The target is a DUF4280 domain-containing protein from Bacteria, a member of a family named for its unknown function. The sequence used here may be one domain of it.

Target sequence: MGSFILQFGCTILCPHGGVTNVVTTNSRVRVSGSFALLATDTYTITGCPFTTPAGSHPCVTIQWQNEAKRVKVSGNPVLLQTSIGLCKAADGVVQGTALITGVQTRVRGM

The binder is a minibinder of 66 residues, mostly helical, with one short strand near its C-terminal end. The first template is this design.

Starting binder sequence: SKVEKIAKKYIKDGASALEVAIALVEELGDDFTKDSEKELRKILKENGKDEVDDIEVSPAADSSSN

Structure prediction before any mutation:
């Protein structure tokens, strides 16, 4: 049946409590009153407190996987509740997957 | 109509309401009007896709035309 579309205003956290800020490029398509998020938008994590014995190593960005296969805005796939957000430190090390909450429950896609 | 032809093509291909709506906005471009939107919504509801009521589509950068 498809998965719910992620919308601007939903909550995306890294596993350590960092908060994701989204710079959206989709000005055309809204789901439940908010713009659908695209895999190609900019996802920046701030406030991640993750440290290792070697020092501070915060998550700073998200690399998406399993984004929509059919639903695209200007060629850019939308994100689904089933999409996987790999939270990466500045050196590219994946440090866990994003936690997504507050997703609208009206519009689905695949 | 052009709206009907495009919408039914995508519906036959298994498209969701959102996919159909996006396709119409992108294929029609500047030709996408309020009448096009009304027809799209009618067609989607006739084909059982009531979630169209929670979808809004608009031309790029058009937040309000006065």
């Amino acid at each position: 049946m498809g998965s719910f579309i992620l919308q601007f205003g939903c909550t995306i956290l890294c596993p350590h409590g960092g908060v994701t800020n989204v710079v959206t490029t989709n000005s055309r398509v809204r789901v439940s009153g908010s713009f659908a998020l695209l895999a190609t938008d900019t996802y920046t994590i701030t406030g991640c407190p993750f440290t290792t014995p070697a020092g501070s190593h915060p998550c700073v960005t998200i690399q998406w996987q399993n984004e929509a296969k059919r639903v695209k805005v200007s060629g850019n796939p939308v994100l689904l509740q089933t999409s996987i957000g790999l939270c990466k430190a500045a050196d590219g090390v994946v440090q866990g997957t994003a936690l997504i909450t507050g997703v609208q429950t009206r519009v689905r896609g695949m | 109509s052009k709206v009907e032809k495009i919408a039914k093509k995508y519906i036959k291909d298994g498209a969701s309401a959102l996919e159909v709506a996006i396709a119409l906005v992108e294929e029609l471009g500047d030709d996408f009007t309020k009448d096009s939107e009304k027809e799209l919504r009618k067609i989607l509801k006739e084909n059982g896709k009531d979630e169209v009521d929670d979808i809004e589509v608009s031309p790029a950068a058009d937040s309000s035309s006065n």

The site on the target combines a strand, V29 to V31, with loops around it. Two kinds of surface sit side by side. I5, V29, V31, V71, V73 and V107 offer greasy side chains, while R28, R30, R70, K72, R106 and R108 bring positive charge. The target strand and its flanks also offer backbone groups for hydrogen bonding.

Structures and effects alike are computed, the effects from scoring the modelled interfaces; nothing here is measured by experiment. Each mutant is compared with the template, meaning the best design so far.

## Trial 1: D13->E + P59->I

D13, on the binder's helix 1, hydrogen-bonds to target R70 through its own backbone. P59, in the loop after the binder strand, makes only slight contact with R28. The double mutant is expected to hurt binding, so the template stays. The model gives no reliable placement for either new side chain, so the contacts explain nothing here, and the two mutations can't be told apart.

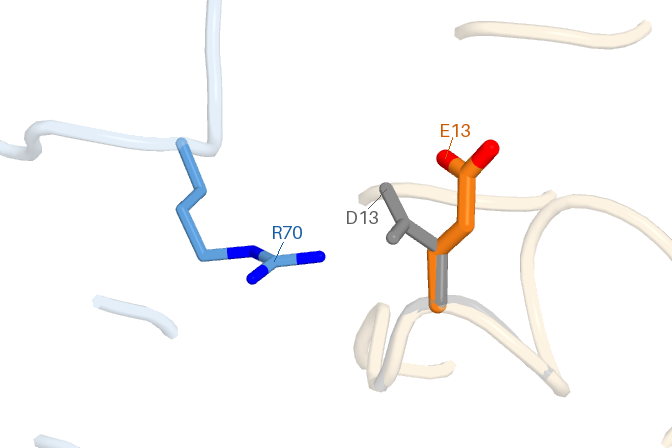
Close-up of D13->E near target R70, laid onto the earlier design's pose, with the old side chain gray, the new one orange and the target blue. These views use one predicted model apiece and draw its polar contacts as dashes; the discussion ignores those that don't recur across predictions.

## Trial 2: E19->D + V25->Y

Both positions are on helix 2. E19 lies against target R70 and forms a salt bridge with it; V25 just brushes R28. This mutant is predicted to weaken binding, and the template is unchanged. No trustworthy new contacts can be read. D keeps the negative charge on a shorter side chain, which may reach R70 less well, but V25->Y could equally be to blame.

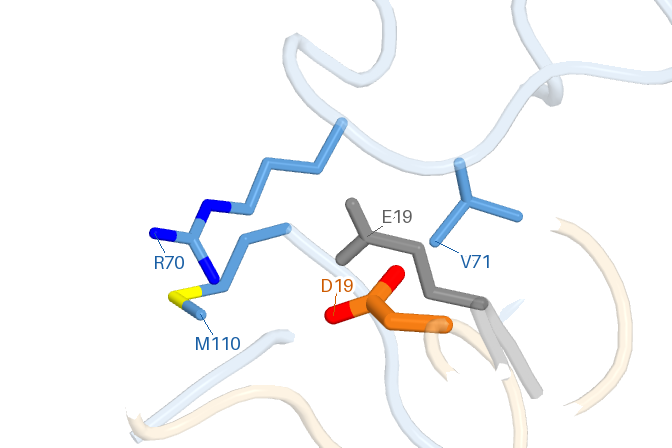
Close-up of E19->D with target residues R70, V71 and M110.

## Trial 3: E56->Q

E56 is on the binder strand. Its backbone pairs with the backbone of target R30, and its side chain rests against R30. The single mutation is predicted to strengthen binding, and Q56 is carried forward in the template. Both R30 contacts remain, and the Q side chain adds a hydrogen bond to the backbone of G33. That extra bond is a likely reason, since Q is polar without being charged.

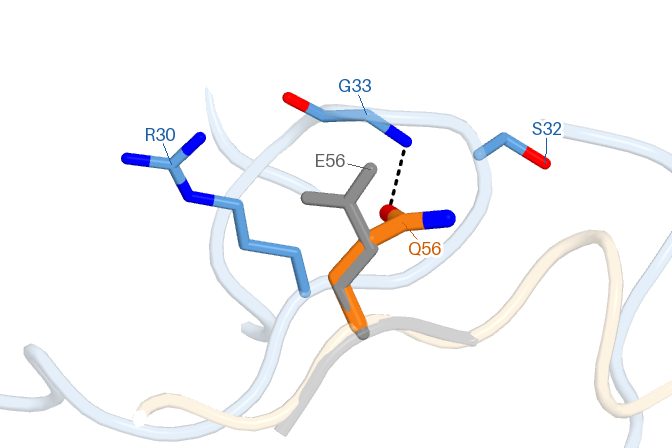
Close-up of E56->Q with target residues R30, S32 and G33.

## Trial 4: L18->N

L18, on helix 2, sits against four greasy target residues: I5, V31, V71 and V107. Putting N there is expected to hurt binding badly, and the template stays as it was. The new side chain has no dependable modelled position. A polar amide among greasy neighbors is probably a poor match.

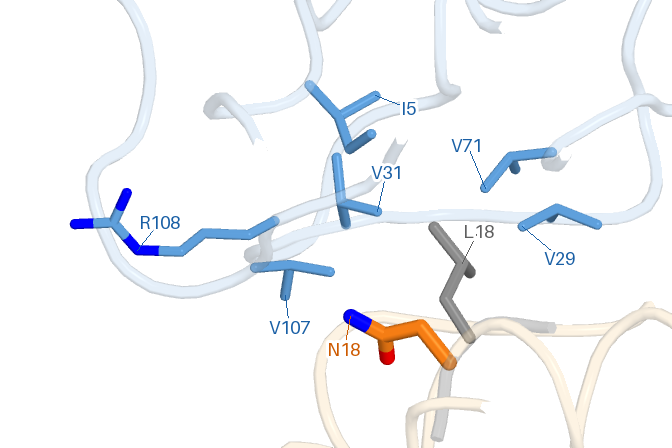
Close-up of L18->N, laid onto the earlier design's pose, with target residues I5, V29, V31, V71, V107 and R108.

## Trial 5: L18->M + Q56->F

The same L18 changes again, this time to M, which is also greasy. Alongside it, Q56 becomes F; Q56 pairs with the R30 backbone, lies on R30 and hydrogen-bonds to the backbone of G33. Binding is predicted to weaken greatly, so neither mutation is kept. The model can't place M18 or F56 with confidence. F can't make the side-chain hydrogen bond that Q makes to G33, which may contribute, but the share of each mutation is unknown.

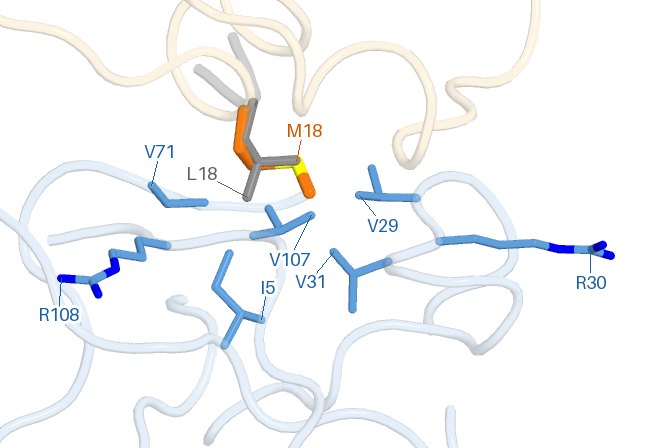
Close-up of L18->M with target residues I5, V29, R30, V31, V71, V107 and R108.

## Trial 6: S58->E

S58 follows the binder strand, and its backbone pairs with that of target R28. The mutation is predicted to leave binding about the same, and the template keeps S58. E58 holds the backbone pairing, leans on R28 and forms a salt bridge with R30. Opposite charges explain the new contact, yet it brings no clear predicted gain.

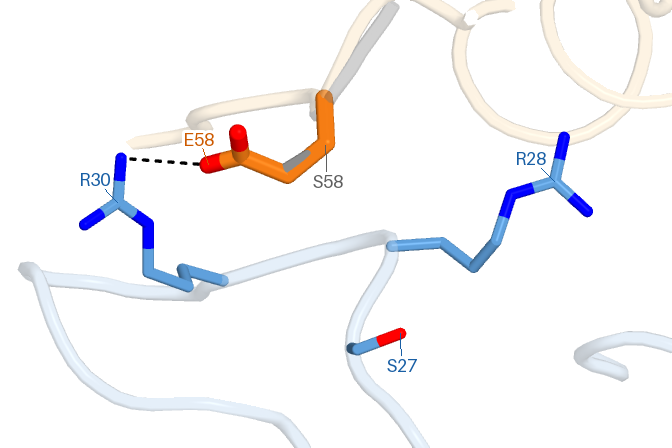
Close-up of S58->E with target residues S27, R28 and R30.

## Trial 7: I22->Y

I22 is on helix 2, one turn along from L18, and in the current template it rests on target V29. Changing it to Y is expected to hurt binding severely; the template remains. The new side chain isn't modelled reliably. Y is larger than I and carries a polar hydroxyl, so it may not suit the space beside V29.

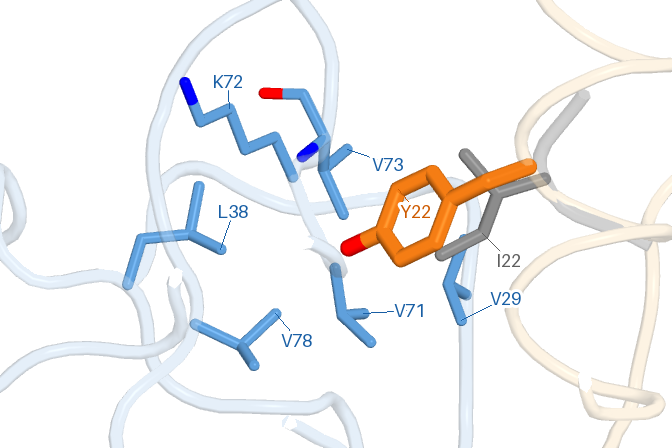
Close-up of I22->Y, laid onto the earlier design's pose, with target residues V29, L38, V71, K72, V73 and V78.

## Trial 8: D54->L + I55->F

D54, at the end of helix 4, pairs its backbone with that of target S32, lies against R106 and forms a salt bridge with it. Its neighbor I55, the first strand residue, sits on V107. Together the two mutations are predicted to weaken binding, and the template doesn't change. L54 keeps the backbone pairing and the contact with R106 but loses the salt bridge. F55 touches R30, V31 and V107 only lightly, and L18 no longer rests on V31. The bulkier F may fit less closely, though the pair can't be separated.

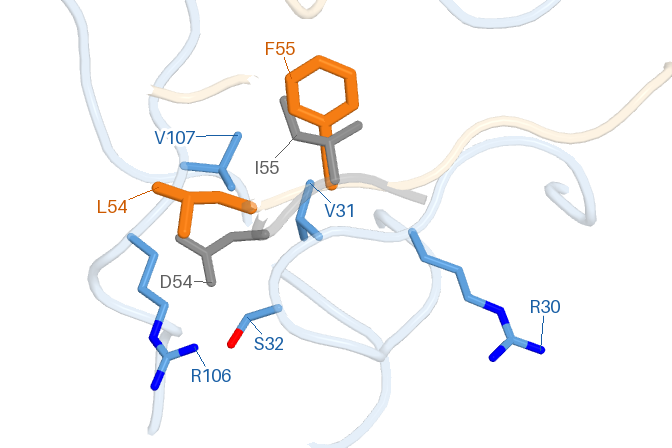
Close-up of D54->L and I55->F with target residues R30, V31, S32, R106 and V107.

## Trial 9: I22->R + Q56->D

I22 covers V29, while Q56 provides the backbone pairing and side-chain contact with R30 and the hydrogen bond to G33's backbone. This double mutant is expected to hurt binding by a wide margin, so the template is retained. The binder shifts on the target. R22 makes only a slight contact with V71, D56 has no lasting contact, and E26 loses its side-chain hydrogen bond to the S74 backbone. A positive charge at 22 is likely unwelcome beside greasy and basic residues, but D56 may also contribute.

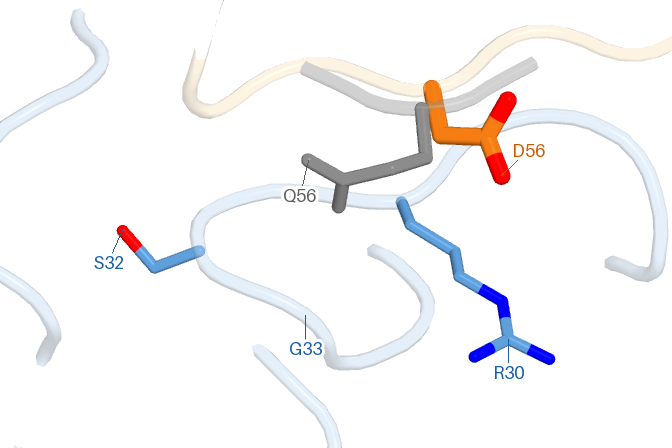
Close-up of Q56->D with target residues R30, S32 and G33.

## Trial 10: I22->T + Q56->E

Here I22, the residue against V29, becomes T, and Q56, with its contacts to R30 and G33, returns to the original E. The combination is predicted to weaken binding, leaving the template in place. The model now docks the binder differently: T22 lies on I5, E56 pairs its backbone with K72, and its side chain hydrogen-bonds to the backbone of G75. T is smaller and more polar than I, so it may hold the greasy surface less well. With both mutations present, that stays tentative.

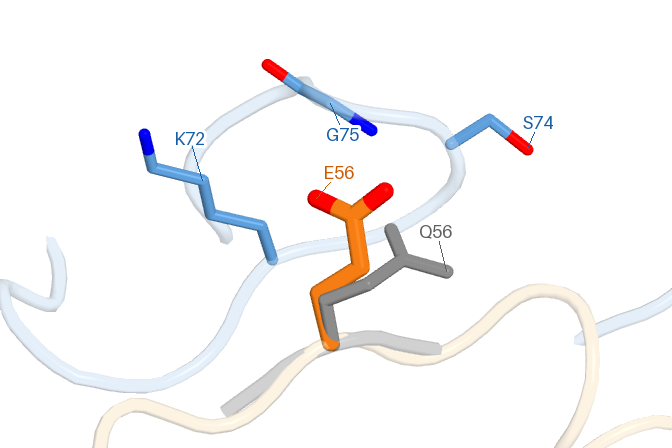
Close-up of Q56->E with target residues K72, S74 and G75, the old binder laid onto the new pose.

## Trial 11: L18->A + Q56->E

L18, with its contacts to I5, V31, V71 and V107, is cut back to A, and Q56 again becomes E. A large loss of binding is expected, and the template stands. Neither new side chain has a dependable position in the model. A is too small to cover what L covers, which is a plausible cause, although E56 comes with it.

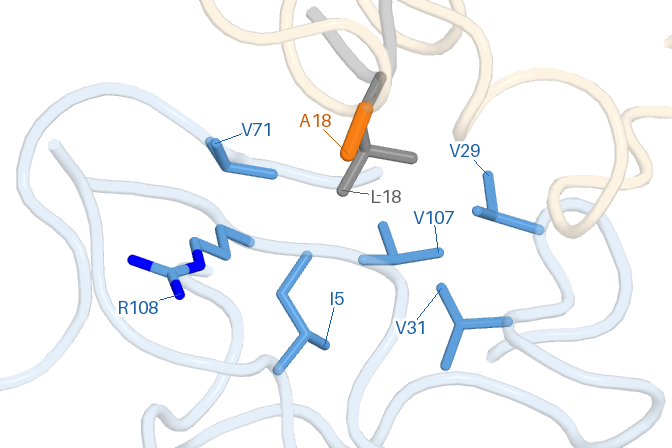
Close-up of L18->A with target residues I5, V29, V31, V71, V107 and R108.

## Trial 12: A15->L + L18->F

A15, in the loop before helix 2, lightly touches R70, and L18 holds its usual greasy cluster. Both gain bulk in this mutant, which is predicted to weaken binding; the template carries on. L15 touches R70 no more than A15 does. F18 keeps all of L18's contacts and adds V29, while E19 stops resting on R70. More greasy contact evidently isn't enough here, perhaps because the added bulk disturbs the neighbors.

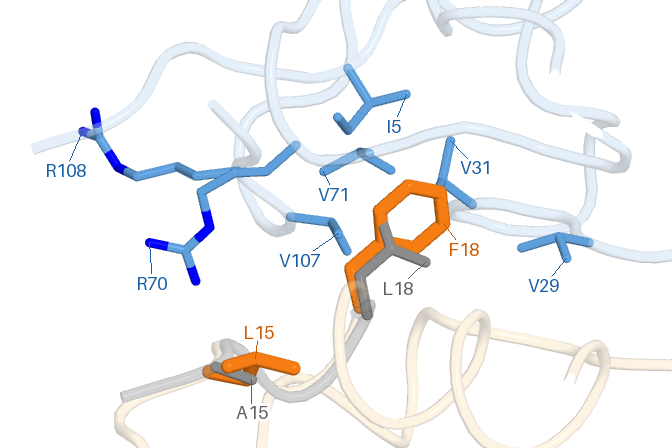
Close-up of L18->F and A15->L with target residues I5, V29, V31, R70, V71, V107 and R108.

## Trial 13: E51->D

E51 is on helix 4, where it makes light contact with R106, V107 and R108. Shortening it to D is expected to make little difference, and E51 stays in the template. D51 has no lasting contact with the target. It does keep the negative charge near two arginines, which may be why so little changes.

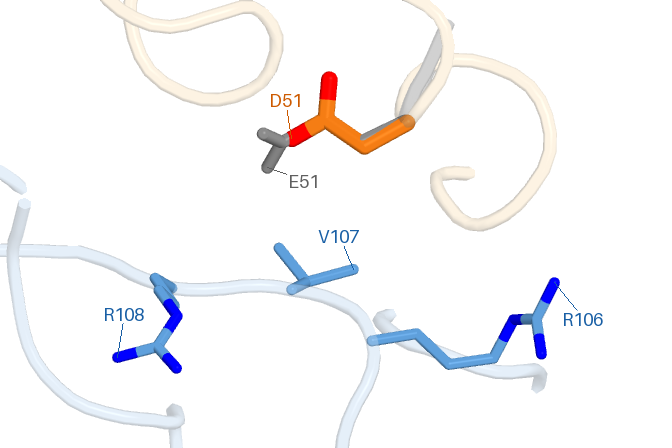
Close-up of E51->D with target residues R106, V107 and R108.

## Trial 14: I55->T

I55 opens the binder strand and rests on V107. With T in its place, the mutant is predicted to weaken binding greatly, so I55 remains. No new contact can be read with confidence. T gives up greasy surface for a hydroxyl, a likely poor trade beside V107.

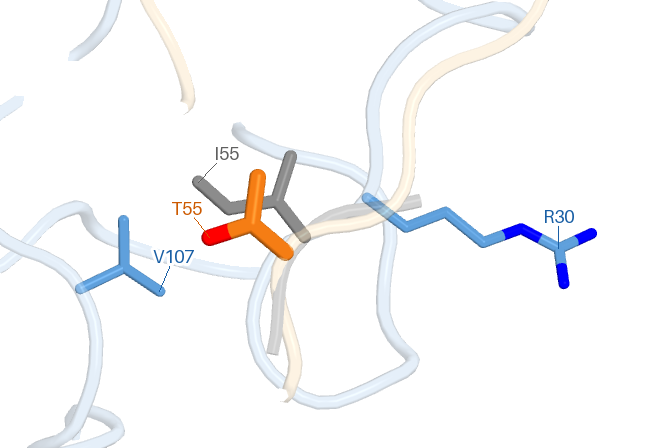
Close-up of I55->T, laid onto the earlier design's pose, with target residues R30 and V107.

## Trial 15: E51->I

E51, lightly touching R106, V107 and R108, is now replaced by a greasy residue of moderate size. This is expected to hurt binding badly, and the template keeps E51. I51 retains only a slight contact with R106. Losing the negative charge beside R106 and R108 is the likely reason.

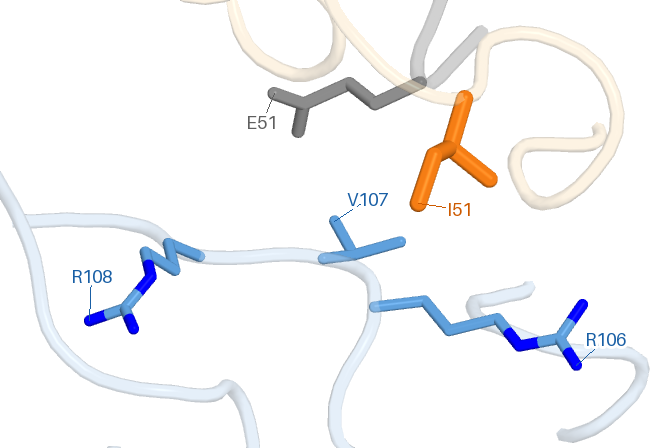
Close-up of E51->I with target residues R106, V107 and R108.

## Trial 16: D54->A

D54 pairs its backbone with S32, lies on R106 and forms a salt bridge with it. Swapping it for A is predicted to strengthen binding, and A54 enters the template beside Q56. The backbone pairing and the contact with R106 survive, the salt bridge goes, and the D13 backbone hydrogen bond to R70 appears. The contacts don't fully explain the gain, but they suggest that the charge at 54 is dispensable.

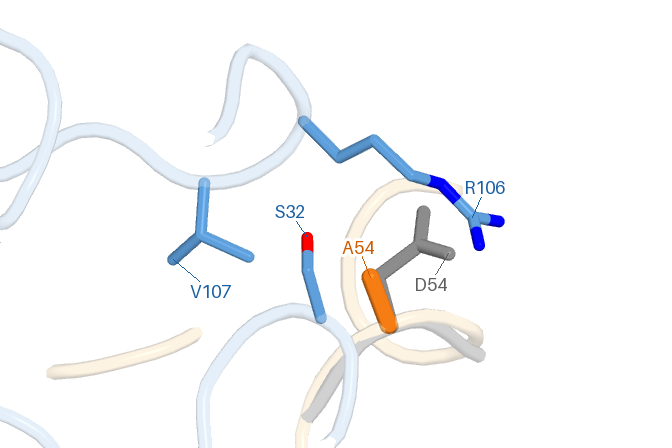
Close-up of D54->A with target residues S32, R106 and V107.

## Trial 17: E19->I

E19 lies on R70 and forms a salt bridge with it. Its replacement by I is expected to hurt binding severely, and the template is kept. I19 rests on R70 and V71, and V25 now lies on R28, but E51 loses its side-chain hydrogen bond to the R108 backbone. I has no charge to offer R70, which probably outweighs the added greasy contact.

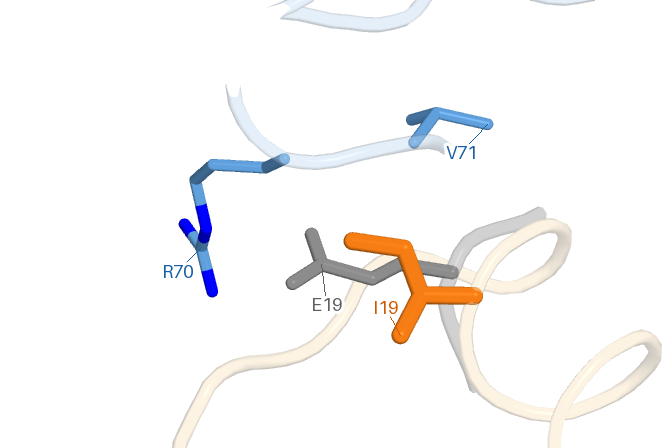
Close-up of E19->I with target residues R70 and V71.

## Trial 18: A15->Q

A15 makes a slight contact with R70. The longer, polar Q is predicted to weaken binding, so A15 stays. Q15 touches R70 just as lightly, while two hydrogen bonds elsewhere disappear: D13's backbone to R70, and E51's side chain to the backbone of R108. The extra size may disturb this region without earning a better contact.

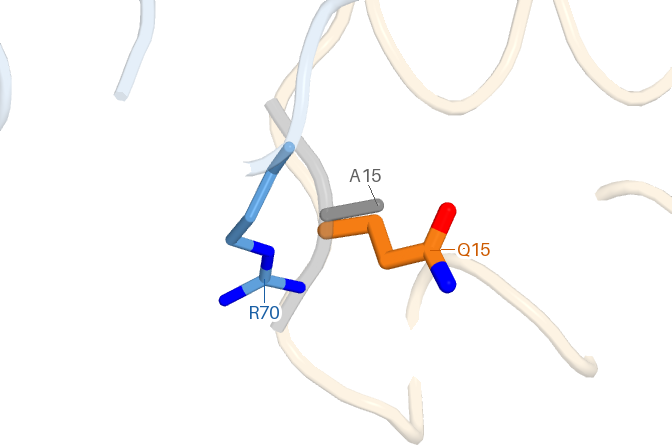
Close-up of A15->Q with target residue R70.

## Trial 19: E26->D + D31->N

E26, on helix 2, forms a salt bridge with R28, and its side chain hydrogen-bonds to the backbone of S74. D31, in the loop after that helix, has no lasting contact with the target. The double mutant is predicted to strengthen binding, and both mutations are carried forward. D26 keeps the salt bridge but loses the S74 bond, N31 still touches nothing steadily, and Q56 no longer rests on R30. The contacts don't explain the gain, nor which mutation earns it.

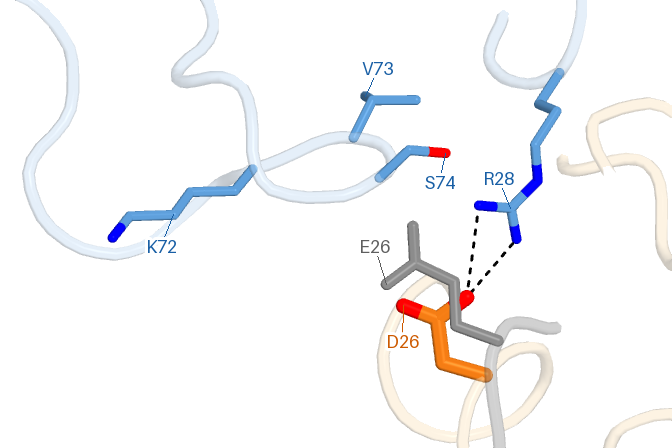
Close-up of E26->D with target residues R28, K72, V73 and S74.

## The overall best

The best design is the mutant from Trial 19. It differs from the start by E26->D, D31->N, D54->A and E56->Q, and is predicted to bind far better than the start.

Final binder sequence: SKVEKIAKKYIKDGASALEVAIALVDELGDNFTKDSEKELRKILKENGKDEVDAIQVSPAADSSSN

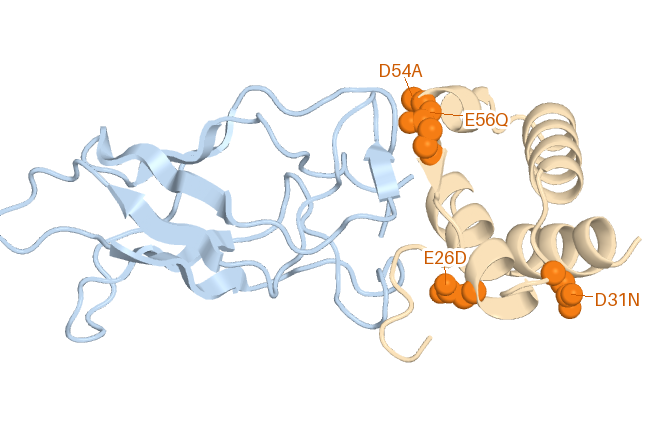
The whole final complex, with the target pale blue, the binder pale orange and the side chains that differ from the start shown as orange spheres.

## What this target wants from a binder

The predictions favor a greasy core flanked by acids. L18 is its center, against I5, V31, V71 and V107. N fails there alone, and M, A and F all fare worse in company with other mutations, so L is the safest choice. I22 beside V29 and I55 beside V107 also look best left as I: Y at 22 and T at 55 are each predicted to be very costly alone.

Around that core, negative charge suits the arginines, but only at some positions. E19 faces R70, and losing its charge is costly. At 51, D does about as well as E, while I does far worse. D26 keeps a salt bridge with R28, though its own share of the gain is unproven. At 54 the acid is unnecessary, and A is preferred. An added acid at 58 makes a salt bridge without a clear benefit.

The binder strand region works through its backbone, with A54, Q56 and S58 pairing with S32, R30 and R28. At 56, Q is favored over E. Its hydrogen bond to G33 isn't among the final design's contacts, so that explanation remains tentative.

What to avoid is polar or oversized replacements in the greasy core, greasy ones at 19 and 51, and extra bulk at 15, where Q alone is predicted to hurt. A new contact is no guarantee of a gain: F18, I19 and E58 all add contacts without a predicted improvement.